Mutating a helical minibinder against riboflavin kinase

The target is riboflavin kinase from Hyphomicrobium, or possibly one domain of it: MSMSNRCHSRQDGAAGDANPAASTIILDRLKRGDVSGAAVLLGQPWRITATVVHGDKRGRALGFATANLLLSPDTPLAHGVYAIRATLGETSHAGVACFGTRPQFDDGAPRLEVHLFDFDRDIYGAAMDVAFIAFQRAEMKFASVDALKAQMAQDCSMARELLREDRRAVF

The starting design is an 83-residue minibinder with three helices: ERRRRLARRAARIRRLYRRVILLYRYVQSERVQRRFARRARNDEEVERAIAILQRILQELSRILSFIQRALKRLRAEIRRQRQ

Modelled complex:
């Protein structure tokens, strides 16, 4: 049971959401991982707010400190890796988030693991607003720690490019 | 020499990566997404239009991942030639 997911969804569309069919389409976009399409329909990025729980000590050992956010089992987002912007208080930080279930110790609750770029503060217990900007890839299984680390570095490199604010990007 | 040739290849591949990033951001842009959605006559056509753009973005993401892996392999080869 999740009050956070229902609140987040309504908060994202509450003021302007007068069309139930549009809400159904938005949820379908999220279930397919299409955060770009959802953002167009919402008029803003789809976002969640949750409290940071214990970080992934495994990620820190790999050189990637992560914040864990527990989300509702009813969260309509497809599993995968996303480029995101997180807000902590009044500051915004670019990052990468992986949404899904852990191979071990998962009790069925989905988790969002967030890594913020150029960020090294302990934020356990802080409220974090996560805006989903772009879908990067589906979940992957890794044969080794080295493969996982290499993929995480690639995810971060791609996210930095996708999240770059460039007002002069003309084709 | 082999090292210089590999470096030129890596530079070409890096430029391709940047172009694909720019294309991804173009297709993802609010302007392009809204232009596609605006042509729709009903909610079903809106969903189809956005779904087409999402499939394109998914393919571009796969291409970006492929290019990153190719660059990693090429950089490793260049490092070996420096020995």
């Amino acid at each position: 049971m999740s009050m956070s997911n229902r609140c987040h969804s309504r908060q994202d569309g509450a003021a302007g959401d007068a069309n139930p069919a549009a809400s159904t389409i938005i949820l379908d976009r999220l279930k397919r991982g299409d955060v770009s399409g959802a953002a167009v329909l919402l008029g803003q990025p789809w976002r969640i707010t949750a409290t940071v729980v214990h970080g992934d000590k495994r990620g820190r050992a790999l050189g990637f400190a992560t914040a864990n956010l527990l989300l509702s089992p009813d969260t309509p987002l497809a599993h995968g890796v996303y480029a995101i912007r997180a807000t902590l208080g009044e500051t915004s930080h670019a990052g990468v988030a992986c949404f899904g279930t852990r191979p071990q110790f998962d009790d069925g609750a989905p988790r969002l693991e967030v890594h913020l770029f150029d960020f090294d503060r302990d934020i356990y217990g802080a409220a974090m607003d996560v805006a989903f900007i772009a879908f990067q890839r589906a979940e992957m299984k890794f044969a080794s720690v080295d493969a996982l680390k290499a993929q995480m570095a690639q995810d971060c490199s791609m996210a930095r490019e996708l999240l770059r604010e460039d007002r002069r990007a003309v084709f | 020499e082999r090292r210089r040739r590999l470096a030129r290849r890596a530079a070409r591949i890096r430029r391709l990566y940047r172009r694909v990033i720019l294309l991804y951001r173009y297709v993802q842009s609010e302007r392009v997404q809204r232009r596609f959605a605006r042509r729709a006559r009903n909610d079903e056509e809106v969903e189809r239009a956005i779904a087409i753009l999402q499939r394109i973005l998914q393919e571009l993401s796969r291409i970006l991942s492929f290019i990153q892996r190719a660059l990693k392999r090429l950089r490793a080869e260049i490092r070996r030639q420096r020995q």

All the structures and outcomes here are computed predictions, and none has been measured.

The site spans helices, a strand and nearby loops on the target. On the binder's first helix, Ile21, Tyr24 and Arg25 gather around target Leu162, while Gln28 hydrogen-bonds to target Ser36 and the backbone of Ile133. The second helix rests Gln33 on target Val40. The third runs from target Ile25 and Leu41, past the strand residue Gln136, to Met158 and Gln154. Each round makes one mutation in the baseline, the best design so far.

Round one puts arginine in place of Ser65, a third-helix residue that only grazes target Met158. Where this mutation is made, predicted affinity climbs sharply, and Arg65 joins the baseline. The arginine hydrogen-bonds to the backbone of target Gln136 and lies against Arg137, while binder Arg25 gains a hydrogen bond to the backbone of target Glu161. The likely advantage is reach, since a longer polar side chain can get to the strand.

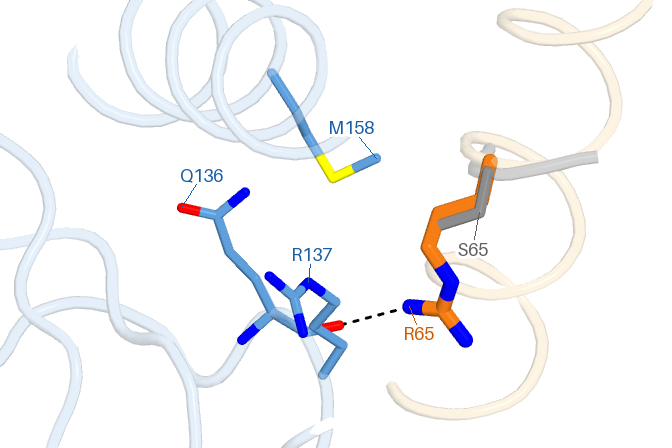
Arginine (orange) in place of binder Ser65 (gray), with target Gln136, Arg137 and Met158 in blue. Here and below, any dashes link polar atoms that lie close in one sampled model; the description keeps to bonds found in a majority of the models.

Round two tries phenylalanine in place of Val46, which brushes target Leu41 from the third helix. Put simply, the binder is predicted to stick far less tightly, and the mutation is dropped. No reliable bound arrangement emerges, so we can only guess that a broad, rigid ring is hard to fit here.

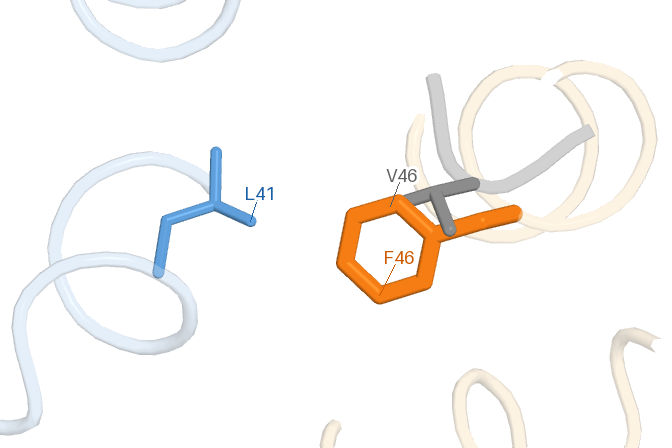
Phenylalanine in place of binder Val46, with target Leu41.

Round three puts leucine in place of Arg34, a second-helix residue in faint contact with target Val40 and Gly43. With leucine, computed affinity falls steeply, so Arg34 stays. The variant cannot be placed on the target with confidence, and arginine's slight contacts do not explain so large a loss.

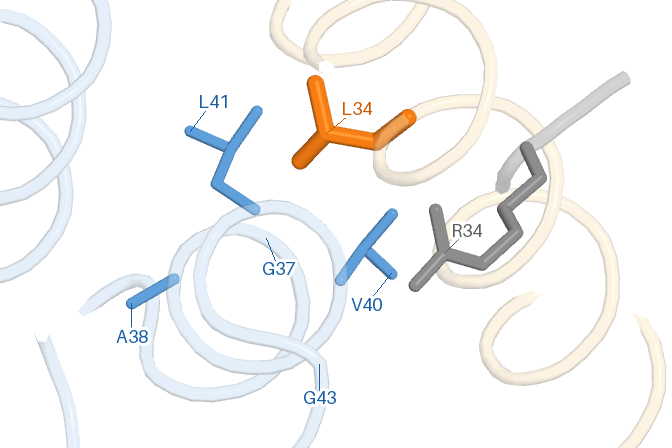
Leucine in place of binder Arg34, with target residues including Val40, Leu41 and Gly43.

Round four tests methionine in place of Ser61, which hydrogen-bonds from the third helix to the backbone of target Gln136. The prediction suggests much better binding, and Met61 is carried forward with Arg65. Methionine nestles against target Gln136 and Met158. Elsewhere, binder Arg25 gains a hydrogen bond to the backbone of target Leu162 but stops packing against Arg164. Binder Tyr24 loses its hydrogen bond to the backbone of target Phe135, and binder Asp43 loses its packing on target Ile25. Burying a flexible, nonpolar side chain probably outweighs these losses.

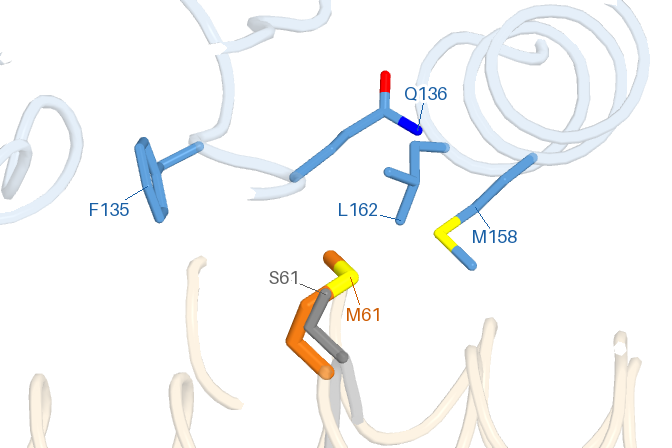
Methionine in place of binder Ser61, with target Phe135, Gln136, Met158 and Leu162.

Round five puts phenylalanine in place of Lys72, which skims target Ala150 and Gln154 from farther along the third helix. What this does, basically, is leave predicted binding about as it was, so the baseline holds. The ring rests on target Ala150, and binder Arg18 forms a salt bridge with target Glu161. Binder Arg25 regains its packing on target Arg164 but loses its hydrogen bond to Leu162. These exchanges seem to add up to little.

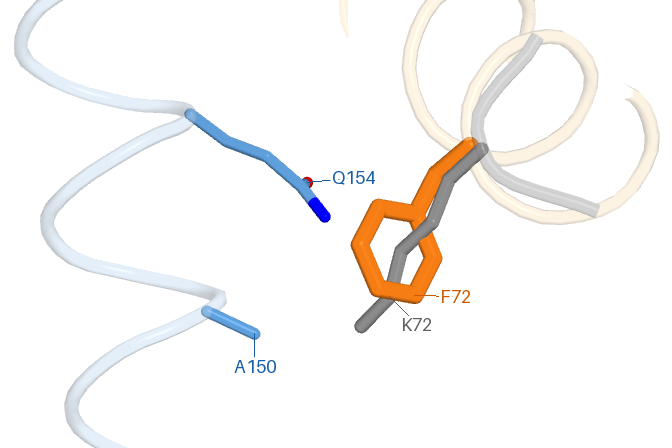
Phenylalanine in place of binder Lys72, with target Ala150 and Gln154.

Round six tries proline in place of Leu57, a third-helix residue that just reaches target Ser36. The binder bearing it is predicted to engage the target far less tightly than the baseline does, and is set aside. Proline makes no lasting target contact. Although some contacts appear elsewhere, binder Gln28, Glu47 and Ile50 lose theirs with target Ile133, Ile25 and Gly37, respectively. Proline lacks the backbone hydrogen-bond donor a helix needs, so it probably distorts this one.

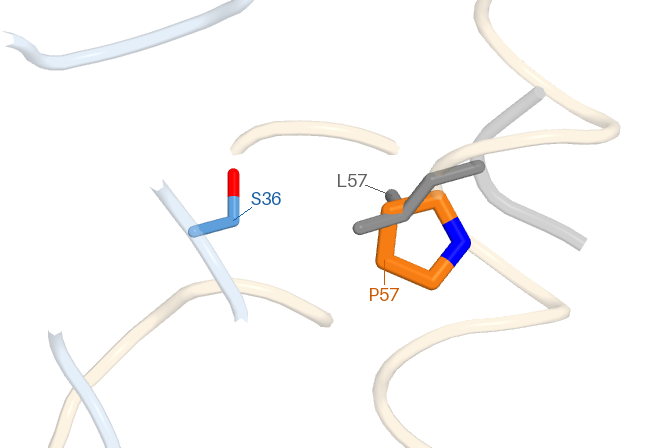
Proline in place of binder Leu57, with target Ser36.

Round seven puts glycine in place of Asp43, which sits early in the third helix and now only grazes target Asn19. Where this swap is made, modelled affinity is roughly preserved, and the baseline keeps Asp43. Glycine makes a glancing contact with target Ile25, so neither residue appears to contribute much.

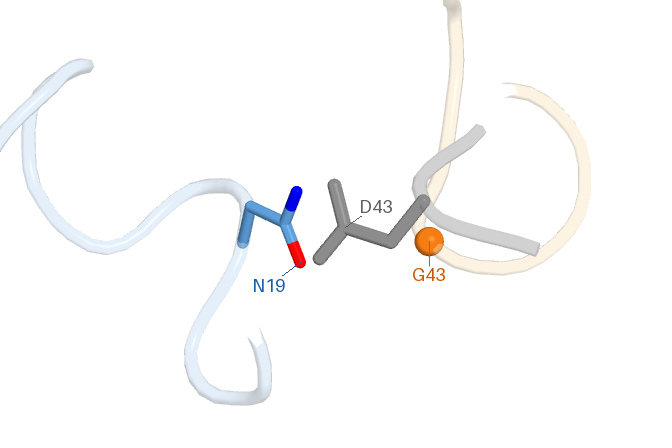
Glycine in place of binder Asp43, with target Asn19.

Round eight tests phenylalanine in place of Leu64, which presses against target Met158 from the third helix. Put simply, the mutation is expected to make the binder stick far less tightly, and it is discarded. There is no dependable model of the complex. Both side chains are hydrophobic, which points to size or shape as the problem.

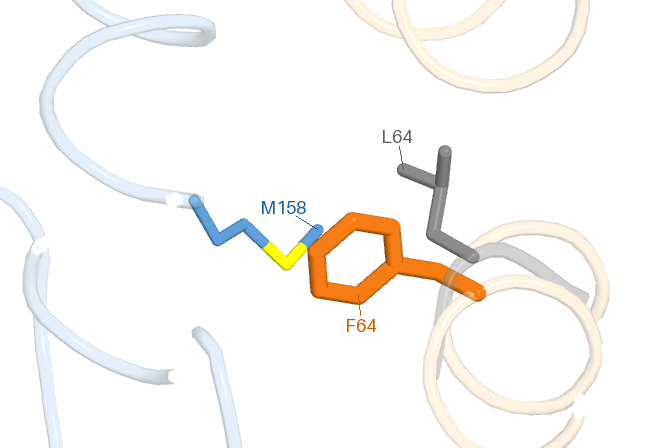
Phenylalanine in place of binder Leu64, with target Met158.

Round nine puts lysine in place of Tyr24, the first-helix ring lying on target Ala134 and Leu162. With lysine, predicted affinity falls a long way, so tyrosine remains. The bound position becomes uncertain. Plausibly, a charged, flexible chain is a poor substitute for a ring covering two nonpolar residues.

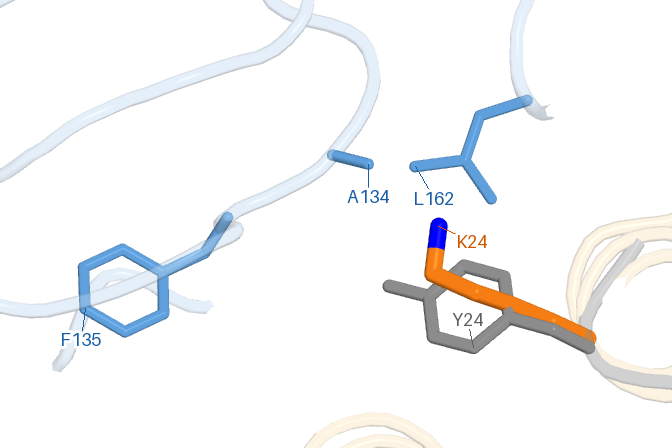
Lysine in place of binder Tyr24, with target Ala134, Phe135 and Leu162.

Round ten tries glutamine in place of Arg65, which in the current baseline lies against target Arg137 despite their shared positive charge. The calculation suggests essentially unchanged binding, and Arg65 stays. Glutamine hydrogen-bonds to the backbone of target Gln136 and leans on Met158. The earlier gain over serine therefore probably owes more to length than to charge.

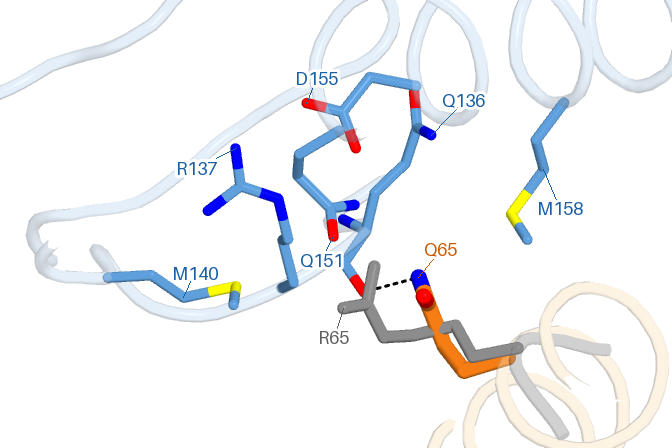
Glutamine in place of binder Arg65, with target residues including Gln136, Arg137 and Met158.

Round eleven puts arginine in place of Val46, the light contact with target Leu41. In the model, this basically leaves binding where it was, and valine is retained. Arginine finds no steady partner on the target, and binder Arg25 loses its hydrogen bond to the backbone of target Leu162. Size alone seems not to explain the phenylalanine result here, and perhaps arginine can bend away where a ring cannot.

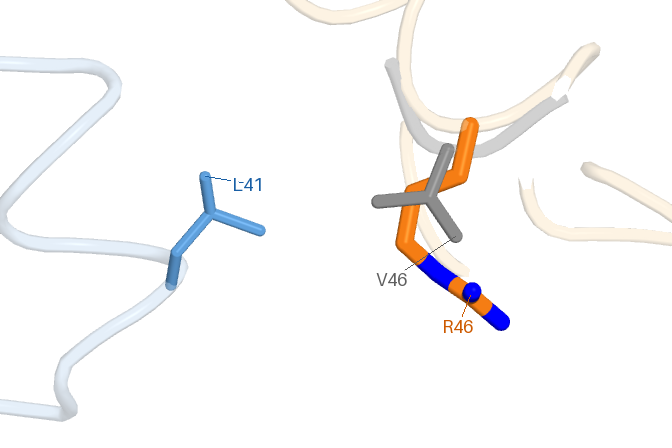
Arginine in place of binder Val46, with target Leu41.

Round twelve tests glutamine in place of Leu22, a first-helix residue with no consistent target contact. This binder is predicted to engage the target about as tightly as the baseline, which stands. Glutamine brushes target Val170 and Phe171, and the salt bridge from binder Arg18 to target Glu161 appears again, apparently with little benefit.

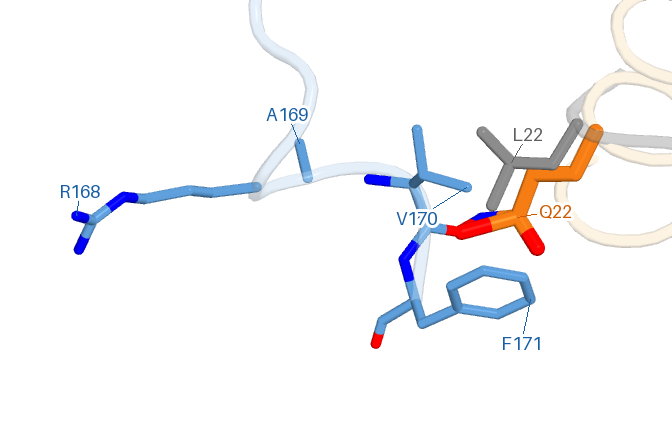
Glutamine in place of binder Leu22, with target Arg168, Ala169, Val170 and Phe171.

Round thirteen puts aspartate in place of neighboring Leu23, which also has no regular contact with the target. Where aspartate goes in, computed affinity drops sharply, and the mutation is rejected. No trustworthy binding arrangement is found, and interface contacts offer no explanation. Leu23 may help hold the binder's own helices together, a job that suits aspartate poorly.

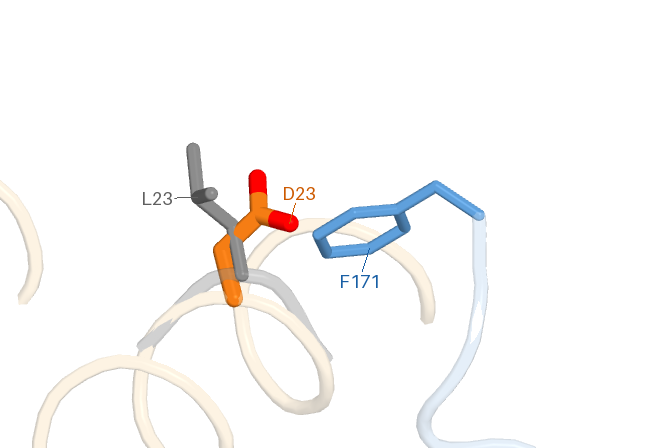
Aspartate in place of binder Leu23, with target Phe171.

Round fourteen tries aspartate in place of Leu64, the packing partner of target Met158. In short, the binder is predicted to stick much less tightly, so the baseline is unchanged. The model settles on no convincing complex. A short, charged side chain is presumably a poor match for methionine's nonpolar surface.

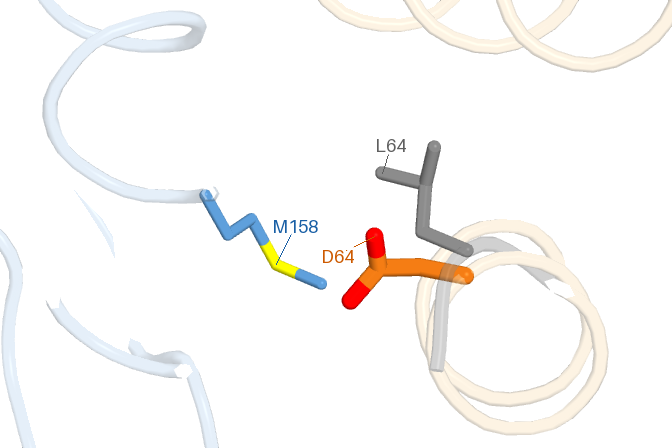
Aspartate in place of binder Leu64, with target Met158.

Round fifteen puts tyrosine in place of Leu64, at the same contact with target Met158. With tyrosine, predicted affinity falls heavily, and leucine stays. Again the binder has no reliable placement. Two rings and an acid all fare badly here, suggesting that both leucine's shape and its nonpolar character matter.

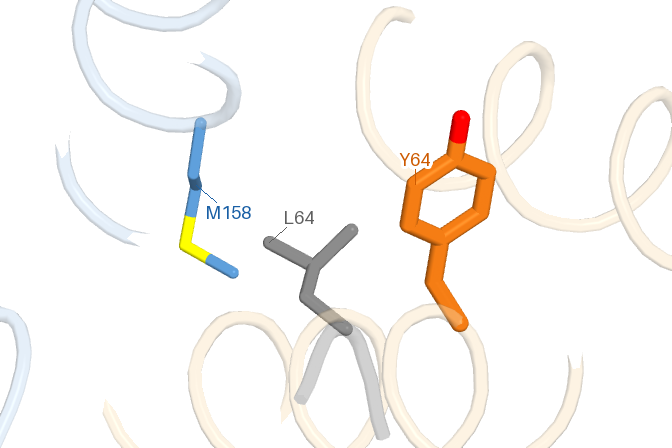
Tyrosine in place of binder Leu64, with target Met158.

The best design overall has methionine in place of Ser61 and arginine in place of Ser65. It is predicted to bind far better than the starting design, with a confidently modelled interface.

Its sequence is: ERRRRLARRAARIRRLYRRVILLYRYVQSERVQRRFARRARNDEEVERAIAILQRILQELMRILRFIQRALKRLRAEIRRQRQ

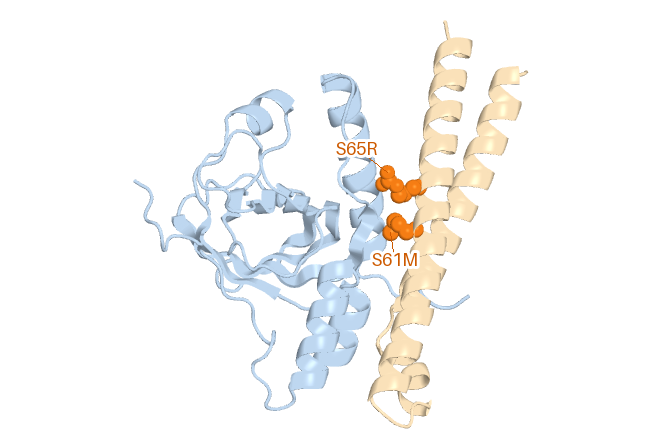
The whole final complex, with the target in pale blue, the binder in pale orange, and binder Met61 and Arg65 as orange spheres.

For this target, the predictions favor a binder that covers the patch around target Gln136, Arg137 and Met158. That means a flexible nonpolar side chain such as methionine at binder position 61, leucine at 64, and a long polar side chain at 65, where arginine and glutamine do about equally well. They also favor keeping the ring of binder Tyr24 over target Ala134 and Leu162. Binder Ile21 and Ile50 add packing, and Arg25, Gln28 and Gln68 hydrogen-bond to the target's backbone, though no round tests these positions.

The predictions argue against rings or aspartate at binder position 64, lysine at 24, phenylalanine at 46 and proline at 57. They favor leaving binder Leu23 and Arg34 alone, even though these make little or no contact with the target. The mutations tried at the marginal positions 22, 43 and 72 make little predicted difference.